# Nanobody mutations at a Rhizobium signal recognition particle interface

The starting design is a 121-residue nanobody set against a mostly helical surface of a signal recognition particle protein from Rhizobium sp. 60-20.

Target: MVILTVGMLGISTPCLAKDSGNLAMQLGRTLAAEQICDLTFDPDAIANFIKKNVPENDMEFSDLVSGSTVLTQSGAQSMSASSKVAFCTQEERVAHSLGFIK

Starting nanobody: EVQLVESGGGLVQPGGSLRLSCAASGRTFSTYAVGWFRQAPGKGRELVASINDDGSTTYYPDSVEGRFTISRDNAKRMVYLQMNSLRAEDTAVYYCAAPRFDGDVLGLLYWGQGTQVTVSS

Predicted starting complex, target first:
Amino acid sequence: MVILTVGMLGISTPCLAKDSGNLAMQLGRTLAAEQICDLTFDPDAIANFIKKNVPENDMEFSDLVSGSTVLTQSGAQSMSASSKVAFCTQEERVAHSLGFIK
Amino acid sequence: EVQLVESGGGLVQPGGSLRLSCAASGRTFSTYAVGWFRQAPGKGRELVASINDDGSTTYYPDSVEGRFTISRDNAKRMVYLQMNSLRAEDTAVYYCAAPRFDGDVLGLLYWGQGTQVTVSS
Repeated sequence: MVILTVGMLGISTPCLAKDSGNLAMQLGRTLAAEQICDLTFDPDAIANFIKKNVPENDMEFSDLVSGSTVLTQSGAQSMSASSKVAFCTQEERVAHSLGFIK
Repeated sequence: EVQLVESGGGLVQPGGSLRLSCAASGRTFSTYAVGWFRQAPGKGRELVASINDDGSTTYYPDSVEGRFTISRDNAKRMVYLQMNSLRAEDTAVYYCAAPRFDGDVLGLLYWGQGTQVTVSS
């Protein structure tokens, strides 16, 4: 089930903002995985994903992505090796599904 | 699960100081990084400070560097934000947040309810 479809159907502002906030936090977590998991993401794929899924006038999105990325990187500093493997395994699959790697 | 509750907001004059508190309950607090975000009227939430689980690493954006200090007391399950030299543009609702690593929903943070800070003459 793709959560993005609710926000894209012209539903009321609360649904769009909620979807945009969840997307920003998801993206921030996945972007943090580039450094945490030693992955290399395609910058054009990231830019295209944002252009496709985020309205140009969403002033909240960029700040929340940046903050979520930083906070996730901070949280990862104390991860055990097995927790890091679990996190990176999941985030690599997410990055692949979003088109950021391959 | 983690529950976060902010306190310490209020009305202060420009140049003044406030100390915000974030009380955590639930699972082991010492296993989570904590960040302070703020949301000004009509704007998005932005990170203004973060601290890792043992307090050894902190982060601040340029807009608050040198004015805000994040700290933690893991024995009391508290995270603090000391805000000095406050300006009108610091007026916002301040939230504490912690990242999820339990893997049940990608991209979510645990959030508190927020505490209002108003900097006004």

Numbering is sequential along each chain, without an antibody scheme. Every structure and binding effect here is computed, not measured.

The binder's framework residues F37, L47 and W111 cover target M25, L64, G67, V70 and L71. CDR2 hydrogen-bonds to target Q77 and S78, while CDR3 reaches target R29 and F87. Each mutant is built from and compared with the reference, meaning the best design so far.

## 1. F101L and L109P

In CDR3, F101 packs against target T72, G75, A76, M79 and F87, and L109 against M25 and L71. With these mutations, the target is predicted to find the binder a tighter partner, so this becomes the reference.

L101 keeps target G75, M79 and F87, and P109 keeps M25. Binder G44 and L106 gain backbone hydrogen bonds to target E60 and Q26, and binder E46 leaves the like-charged target D63. Smaller side chains may let the nanobody settle better.

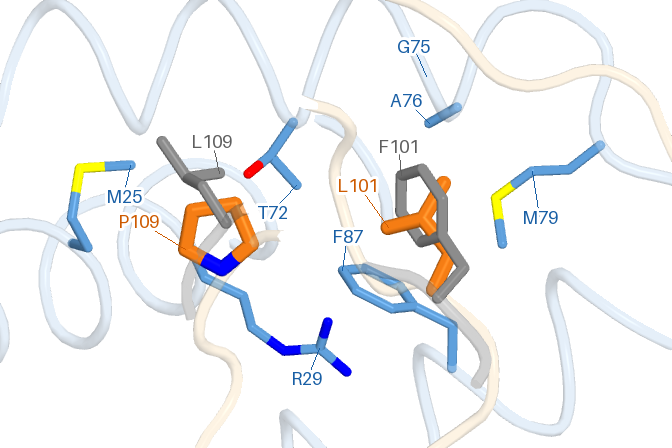
F101L and L109P near target M25, M79 and F87, with old side chains gray, new ones orange and target residues blue. These views use one predicted model apiece and draw its polar contacts as dashes; only those that persist from model to model count as bonds in the text.

## 2. R100K and G103R

In CDR3, R100 makes a backbone hydrogen bond to target R29, which G103 only grazes. This mutant is predicted to perform worse than the reference.

K100 preserves the bond, and R103 merely brushes target A86. The contacts don't explain the decline.

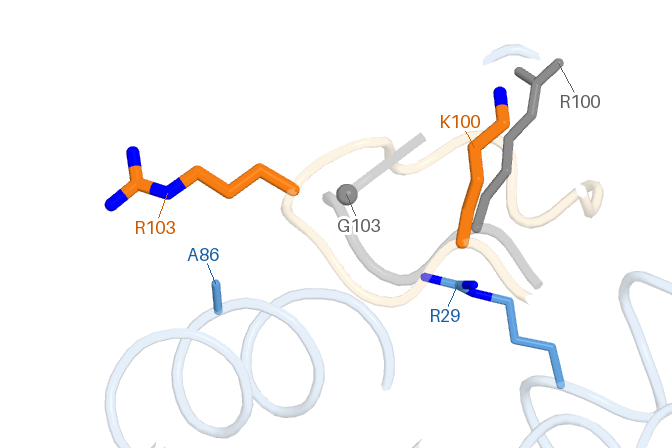
R100K and G103R with target R29 and A86.

## 3. A33V and L106H

A33 in CDR1 rests on target S74, and L106 in CDR3 bonds through its backbone to target Q26. The computed verdict on this pair is detrimental.

V33 contacts target L71 and G75 instead. H106 loses the Q26 bond, and binder N52 loses its bonds to target S74 and Q77. Added bulk may be displacing these polar contacts.

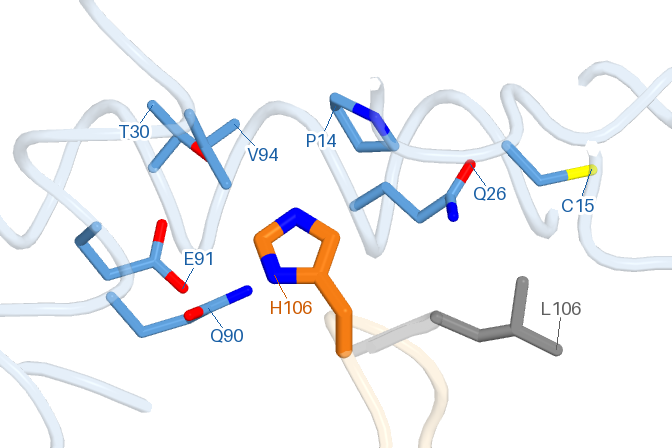
L106H near target Q26, T30 and Q90.

## 4. S50W, T57S and L106E

In CDR2, S50 skims target V70 and S74, while T57 packs against and hydrogen-bonds to Q77. L106 holds its backbone bond to target Q26. After these mutations, the binder is expected to hold on far more loosely than the reference.

No reliable pose emerges. Tryptophan may be too large so close to the helix, but the other mutations could also be responsible.

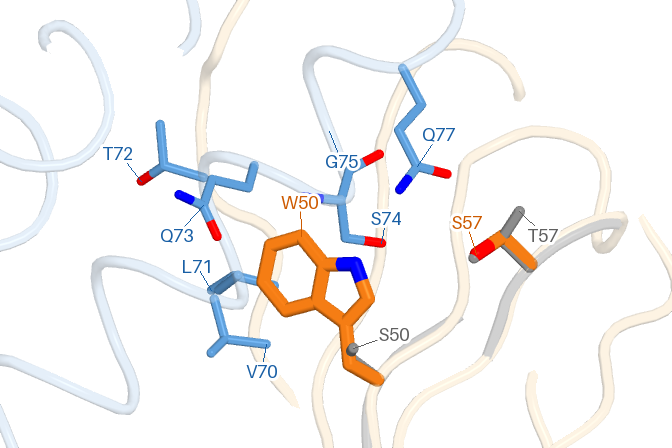
S50W and T57S overlaid on the earlier pose, by target V70, S74 and Q77.

## 5. R100P and L108D

R100 has its backbone bond to target R29, and L108, also in CDR3, lies against target N22 and Q26. Versus the reference, this mutant is predicted to be a much weaker binder.

The pose shifts and the R29 bond disappears, perhaps because proline restricts the loop. D108 hydrogen-bonds to target N22, apparently a poor trade for leucine's packing.

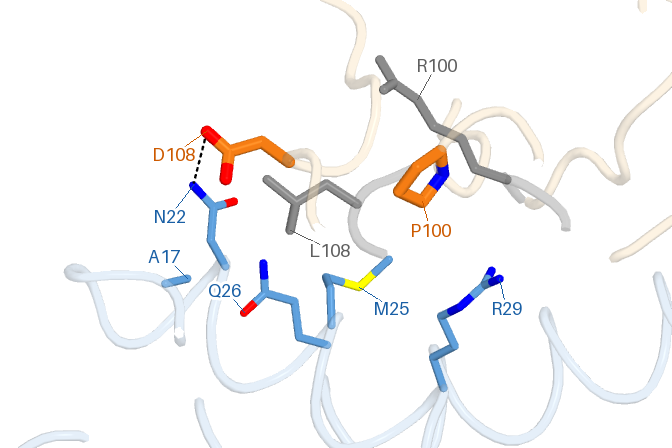
R100P and L108D near target N22, Q26 and R29.

## 6. T57P and P99F

T57 hydrogen-bonds to target Q77, and P99 in CDR3 sits on target L71. With both mutated, the target should find the binder a far looser partner, according to the prediction.

P57 makes no stable contact. F99 spreads over target R29, L71 and T72, but binder K43 and G44 lose target E60. The ring may wedge the framework away.

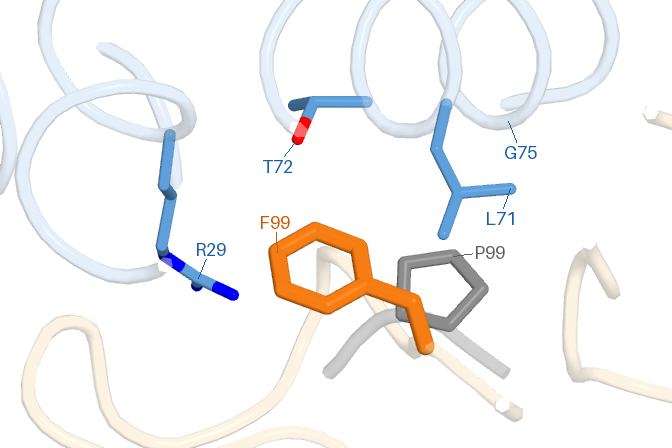
P99F among target R29, L71 and T72.

## 7. N52L, Y59F and L101Y

In CDR2, N52 hydrogen-bonds to target S74 and Q77, and Y59 covers V70. L101 fits against target G75, M79 and F87. The modelled performance is far worse than the reference's.

The complex has no trustworthy pose. Removing polar groups from CDR2 while putting a hydroxyl into a greasy patch could both be costly.

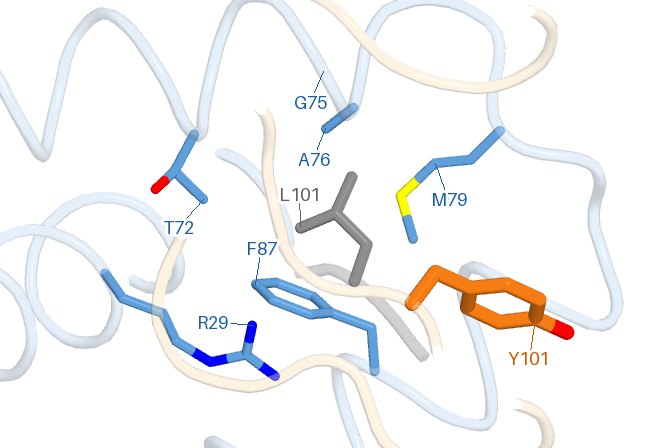
L101Y overlaid on the earlier pose, near target G75, M79 and F87.

## 8. A97F and P99Y

At the base of CDR3, A97 is just within reach of target L71 and P99 packs against it. The predicted effect is strongly detrimental.

F97 reaches target M25 and L71, and Y99 hydrogen-bonds to S68 and T72. Yet binder A33 loses target S74, and K43 and G44 again lose target E60. Both mutants with an aromatic at 99 release E60, suggesting crowding that extra contacts cannot repay.

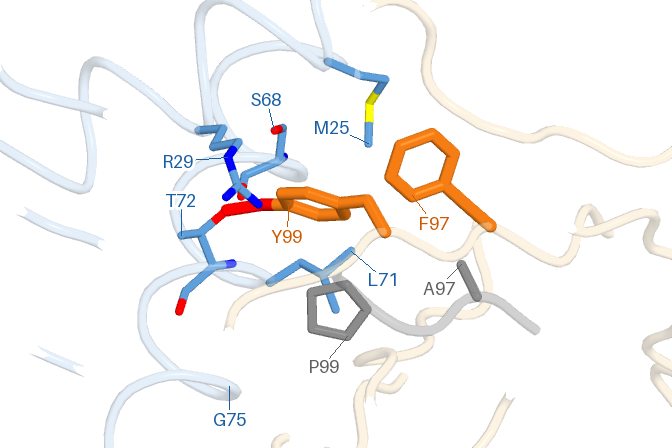
A97F and P99Y near target M25, S68, L71 and T72.

## 9. G103P and L106S

G103 lightly touches target R29, and L106 has its backbone bond to target Q26. After these mutations, the binder is predicted to hold on more tightly, making this the new reference.

P103 packs against target A86 and Q90, and S106 keeps the Q26 bond, which needs no large side chain. Proline may also steady the loop, though neither mutation is tested alone.

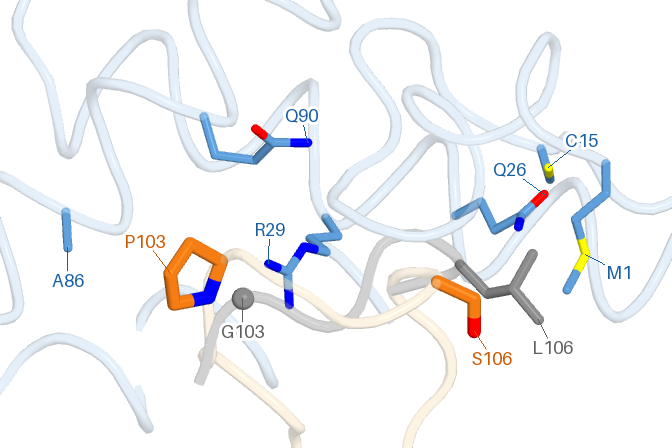
G103P and L106S near target Q26, A86 and Q90.

## 10. I51P, Y59I and D102L

In CDR2, I51 grazes target S74 and Y59 covers V70. D102 in CDR3 has a backbone bond to target R29. This mutant is expected to be a much weaker binder than the reference.

I59 and L102 retain those contacts, and P51 gains a backbone bond to target S74. However, binder L47, N52 and D53 lose target V70, Q77 and S78, respectively. Proline may distort the strand leading into CDR2.

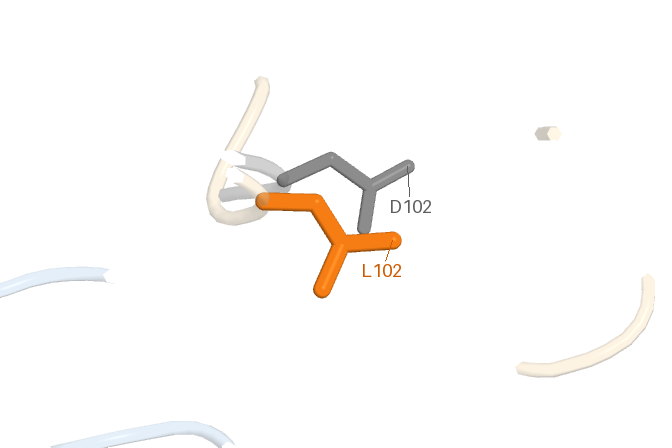
D102L, with no target residue close enough to be drawn.

## 11. D102Y and P109F

D102 bonds through its backbone to target R29, and P109 rests on target M25. With these mutations, the target is predicted to find the binder a looser partner.

Y102 swaps its bond for packing on target A86, and F109 extends to R29 and L71. The pose shifts, and binder L101 loses target G75 and M79. The rings may be levering it off that patch.

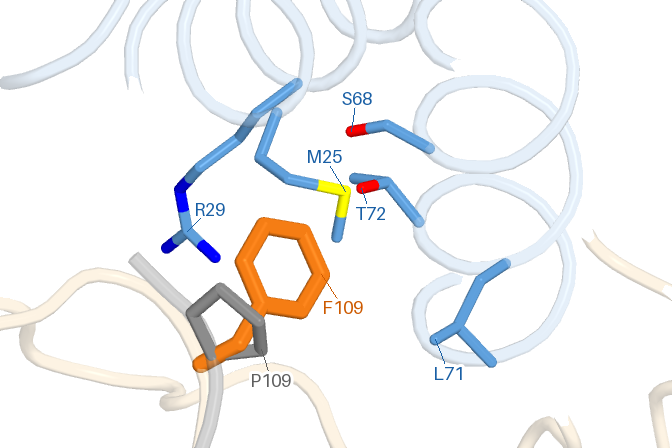
P109F near target M25, R29 and L71, with the old binder overlaid on the new pose.

## 12. P99V, P103G and G107R

In CDR3, P99 contacts target L71, P103 contacts A86 and Q90, and G107 only skirts M25, Q26 and R29. This mutant performs better in the prediction and becomes the reference.

The pose shifts, with V99 still on target L71 and the restored G103 making no lasting contact. R107 forms a salt bridge with target E91, hydrogen-bonds to T30 and the Q26 backbone, and packs against R29, Q90 and V94. These contacts plausibly outweigh repulsion from R29, although G107R is not isolated. Binder S50 also gains a hydrogen bond to target S74.

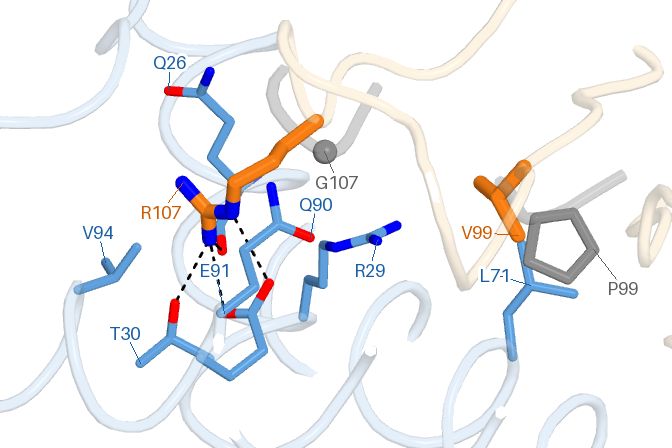
P99V and G107R near target R29, T30, L71 and E91.

## 13. S50I, D102G and L108I

S50 now contacts target L71 and hydrogen-bonds to S74. D102 hydrogen-bonds to target S83, and L108 packs against V2, N22 and Q26. The computed verdict is strongly detrimental.

Both hydrogen bonds vanish, I108 keeps only target N22, and binder F37 loses target L71. Lost polar groups and a poorer fit from isoleucine's branching may both contribute.

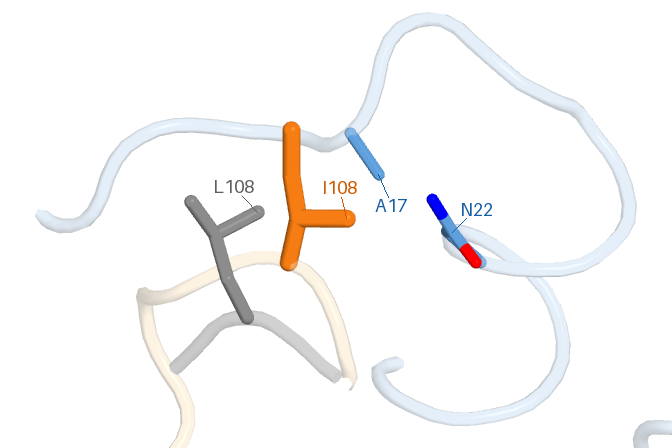
L108I by target A17 and N22, with the old binder overlaid on the new pose.

## 14. L108R and P109L

L108 lies against target V2, N22 and Q26, and P109 against M25. After these mutations, the modelled grip is far looser than the reference's.

L109 still touches target M25, but R108 finds no stable partner. Binder D104 and S106 lose their backbone bonds to target Q90 and Q26. Leucine at 108 and proline at 109 may help hold the loop in place.

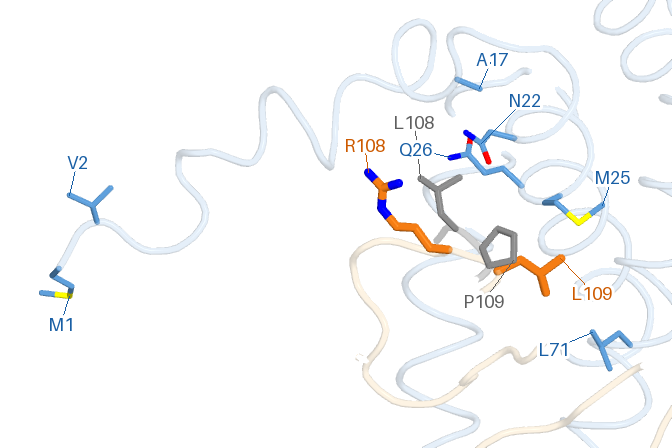
L108R and P109L near target V2, N22, M25 and Q26.

## 15. G35R and V105I

G35 in CDR1 barely reaches target L71, and V105 in CDR3 brushes target Q90. Versus the reference, this is predicted to be a far weaker binder.

No dependable pose is found. Crowding a charged arginine against hydrophobic L71 seems a likelier cause than the conservative V105I.

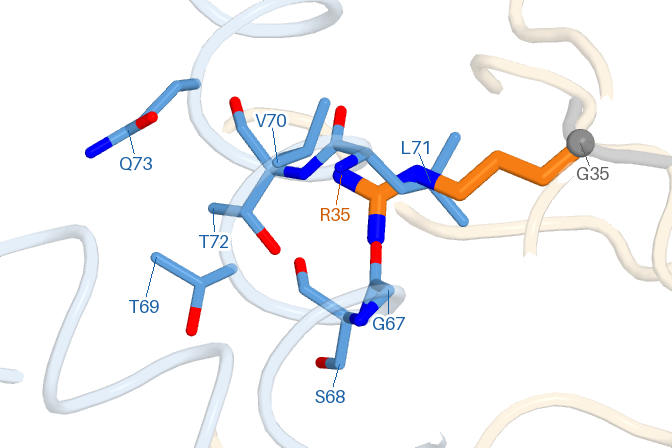
G35R overlaid on the earlier pose, near target G67, V70 and L71.

## 16. D53L and D102T

D53 in CDR2 hydrogen-bonds to target S78, and D102 to target S83. With these mutations, the target is expected to find the binder an essentially unchanged partner, so the reference stays.

L53 only grazes target G75 and S78, while T102 packs against S83 and F87. Either the two hydrogen bonds matter little or the new packing offsets their loss.

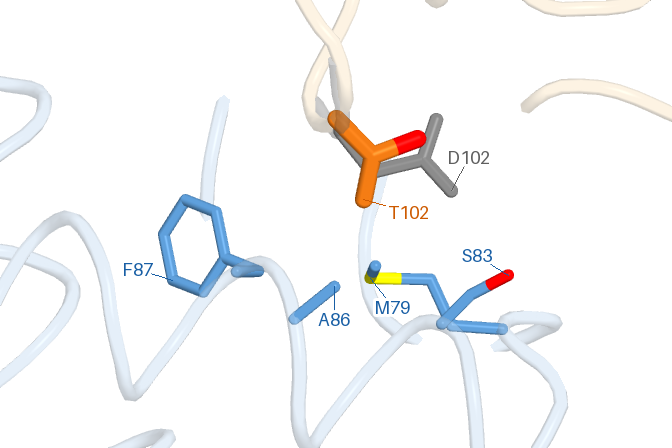
D102T near target S83 and F87.

## What the target wants

The best design is mutant 12, which carries P99V, F101L, L106S, G107R and L109P. It has a confidently modelled interface and is predicted to bind far better than the start.

Final nanobody: EVQLVESGGGLVQPGGSLRLSCAASGRTFSTYAVGWFRQAPGKGRELVASINDDGSTTYYPDSVEGRFTISRDNAKRMVYLQMNSLRAEDTAVYYCAAVRLDGDVSRLPYWGQGTQVTVSS

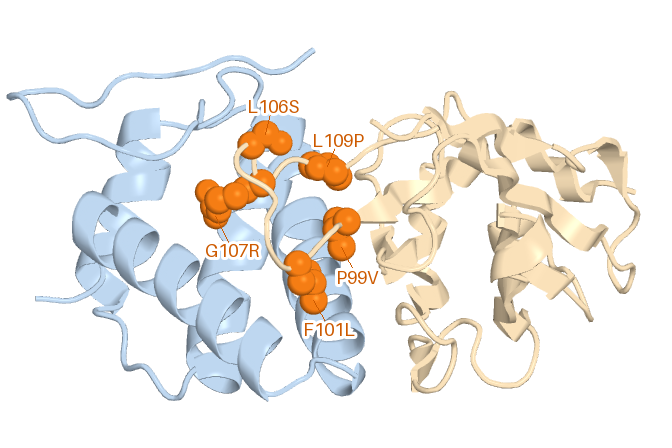
The final complex, with the target pale blue, the binder pale orange and side chains that differ from the start as orange spheres.

Because mutations come in groups, single-position preferences are inferences. The predictions favor a hydrophobic base of binder F37, L47, Y59 and W111 over target M25, L64, V70 and L71. In CDR3, they favor compact nonpolar residues at 99 and 109, leucine at 101 against target M79 and F87, and leucine at 108 against target N22 and Q26.

Around that base, they favor arginine at 107 for target E91, serine at 106, and polar S50 and N52 facing target S74 and S78. Positions 53 and 102 allow some latitude. They disfavor bulk near target L71, especially at binder 35, 50, 97 and 99, as well as charge at 108 and proline at 51, 57 or 100.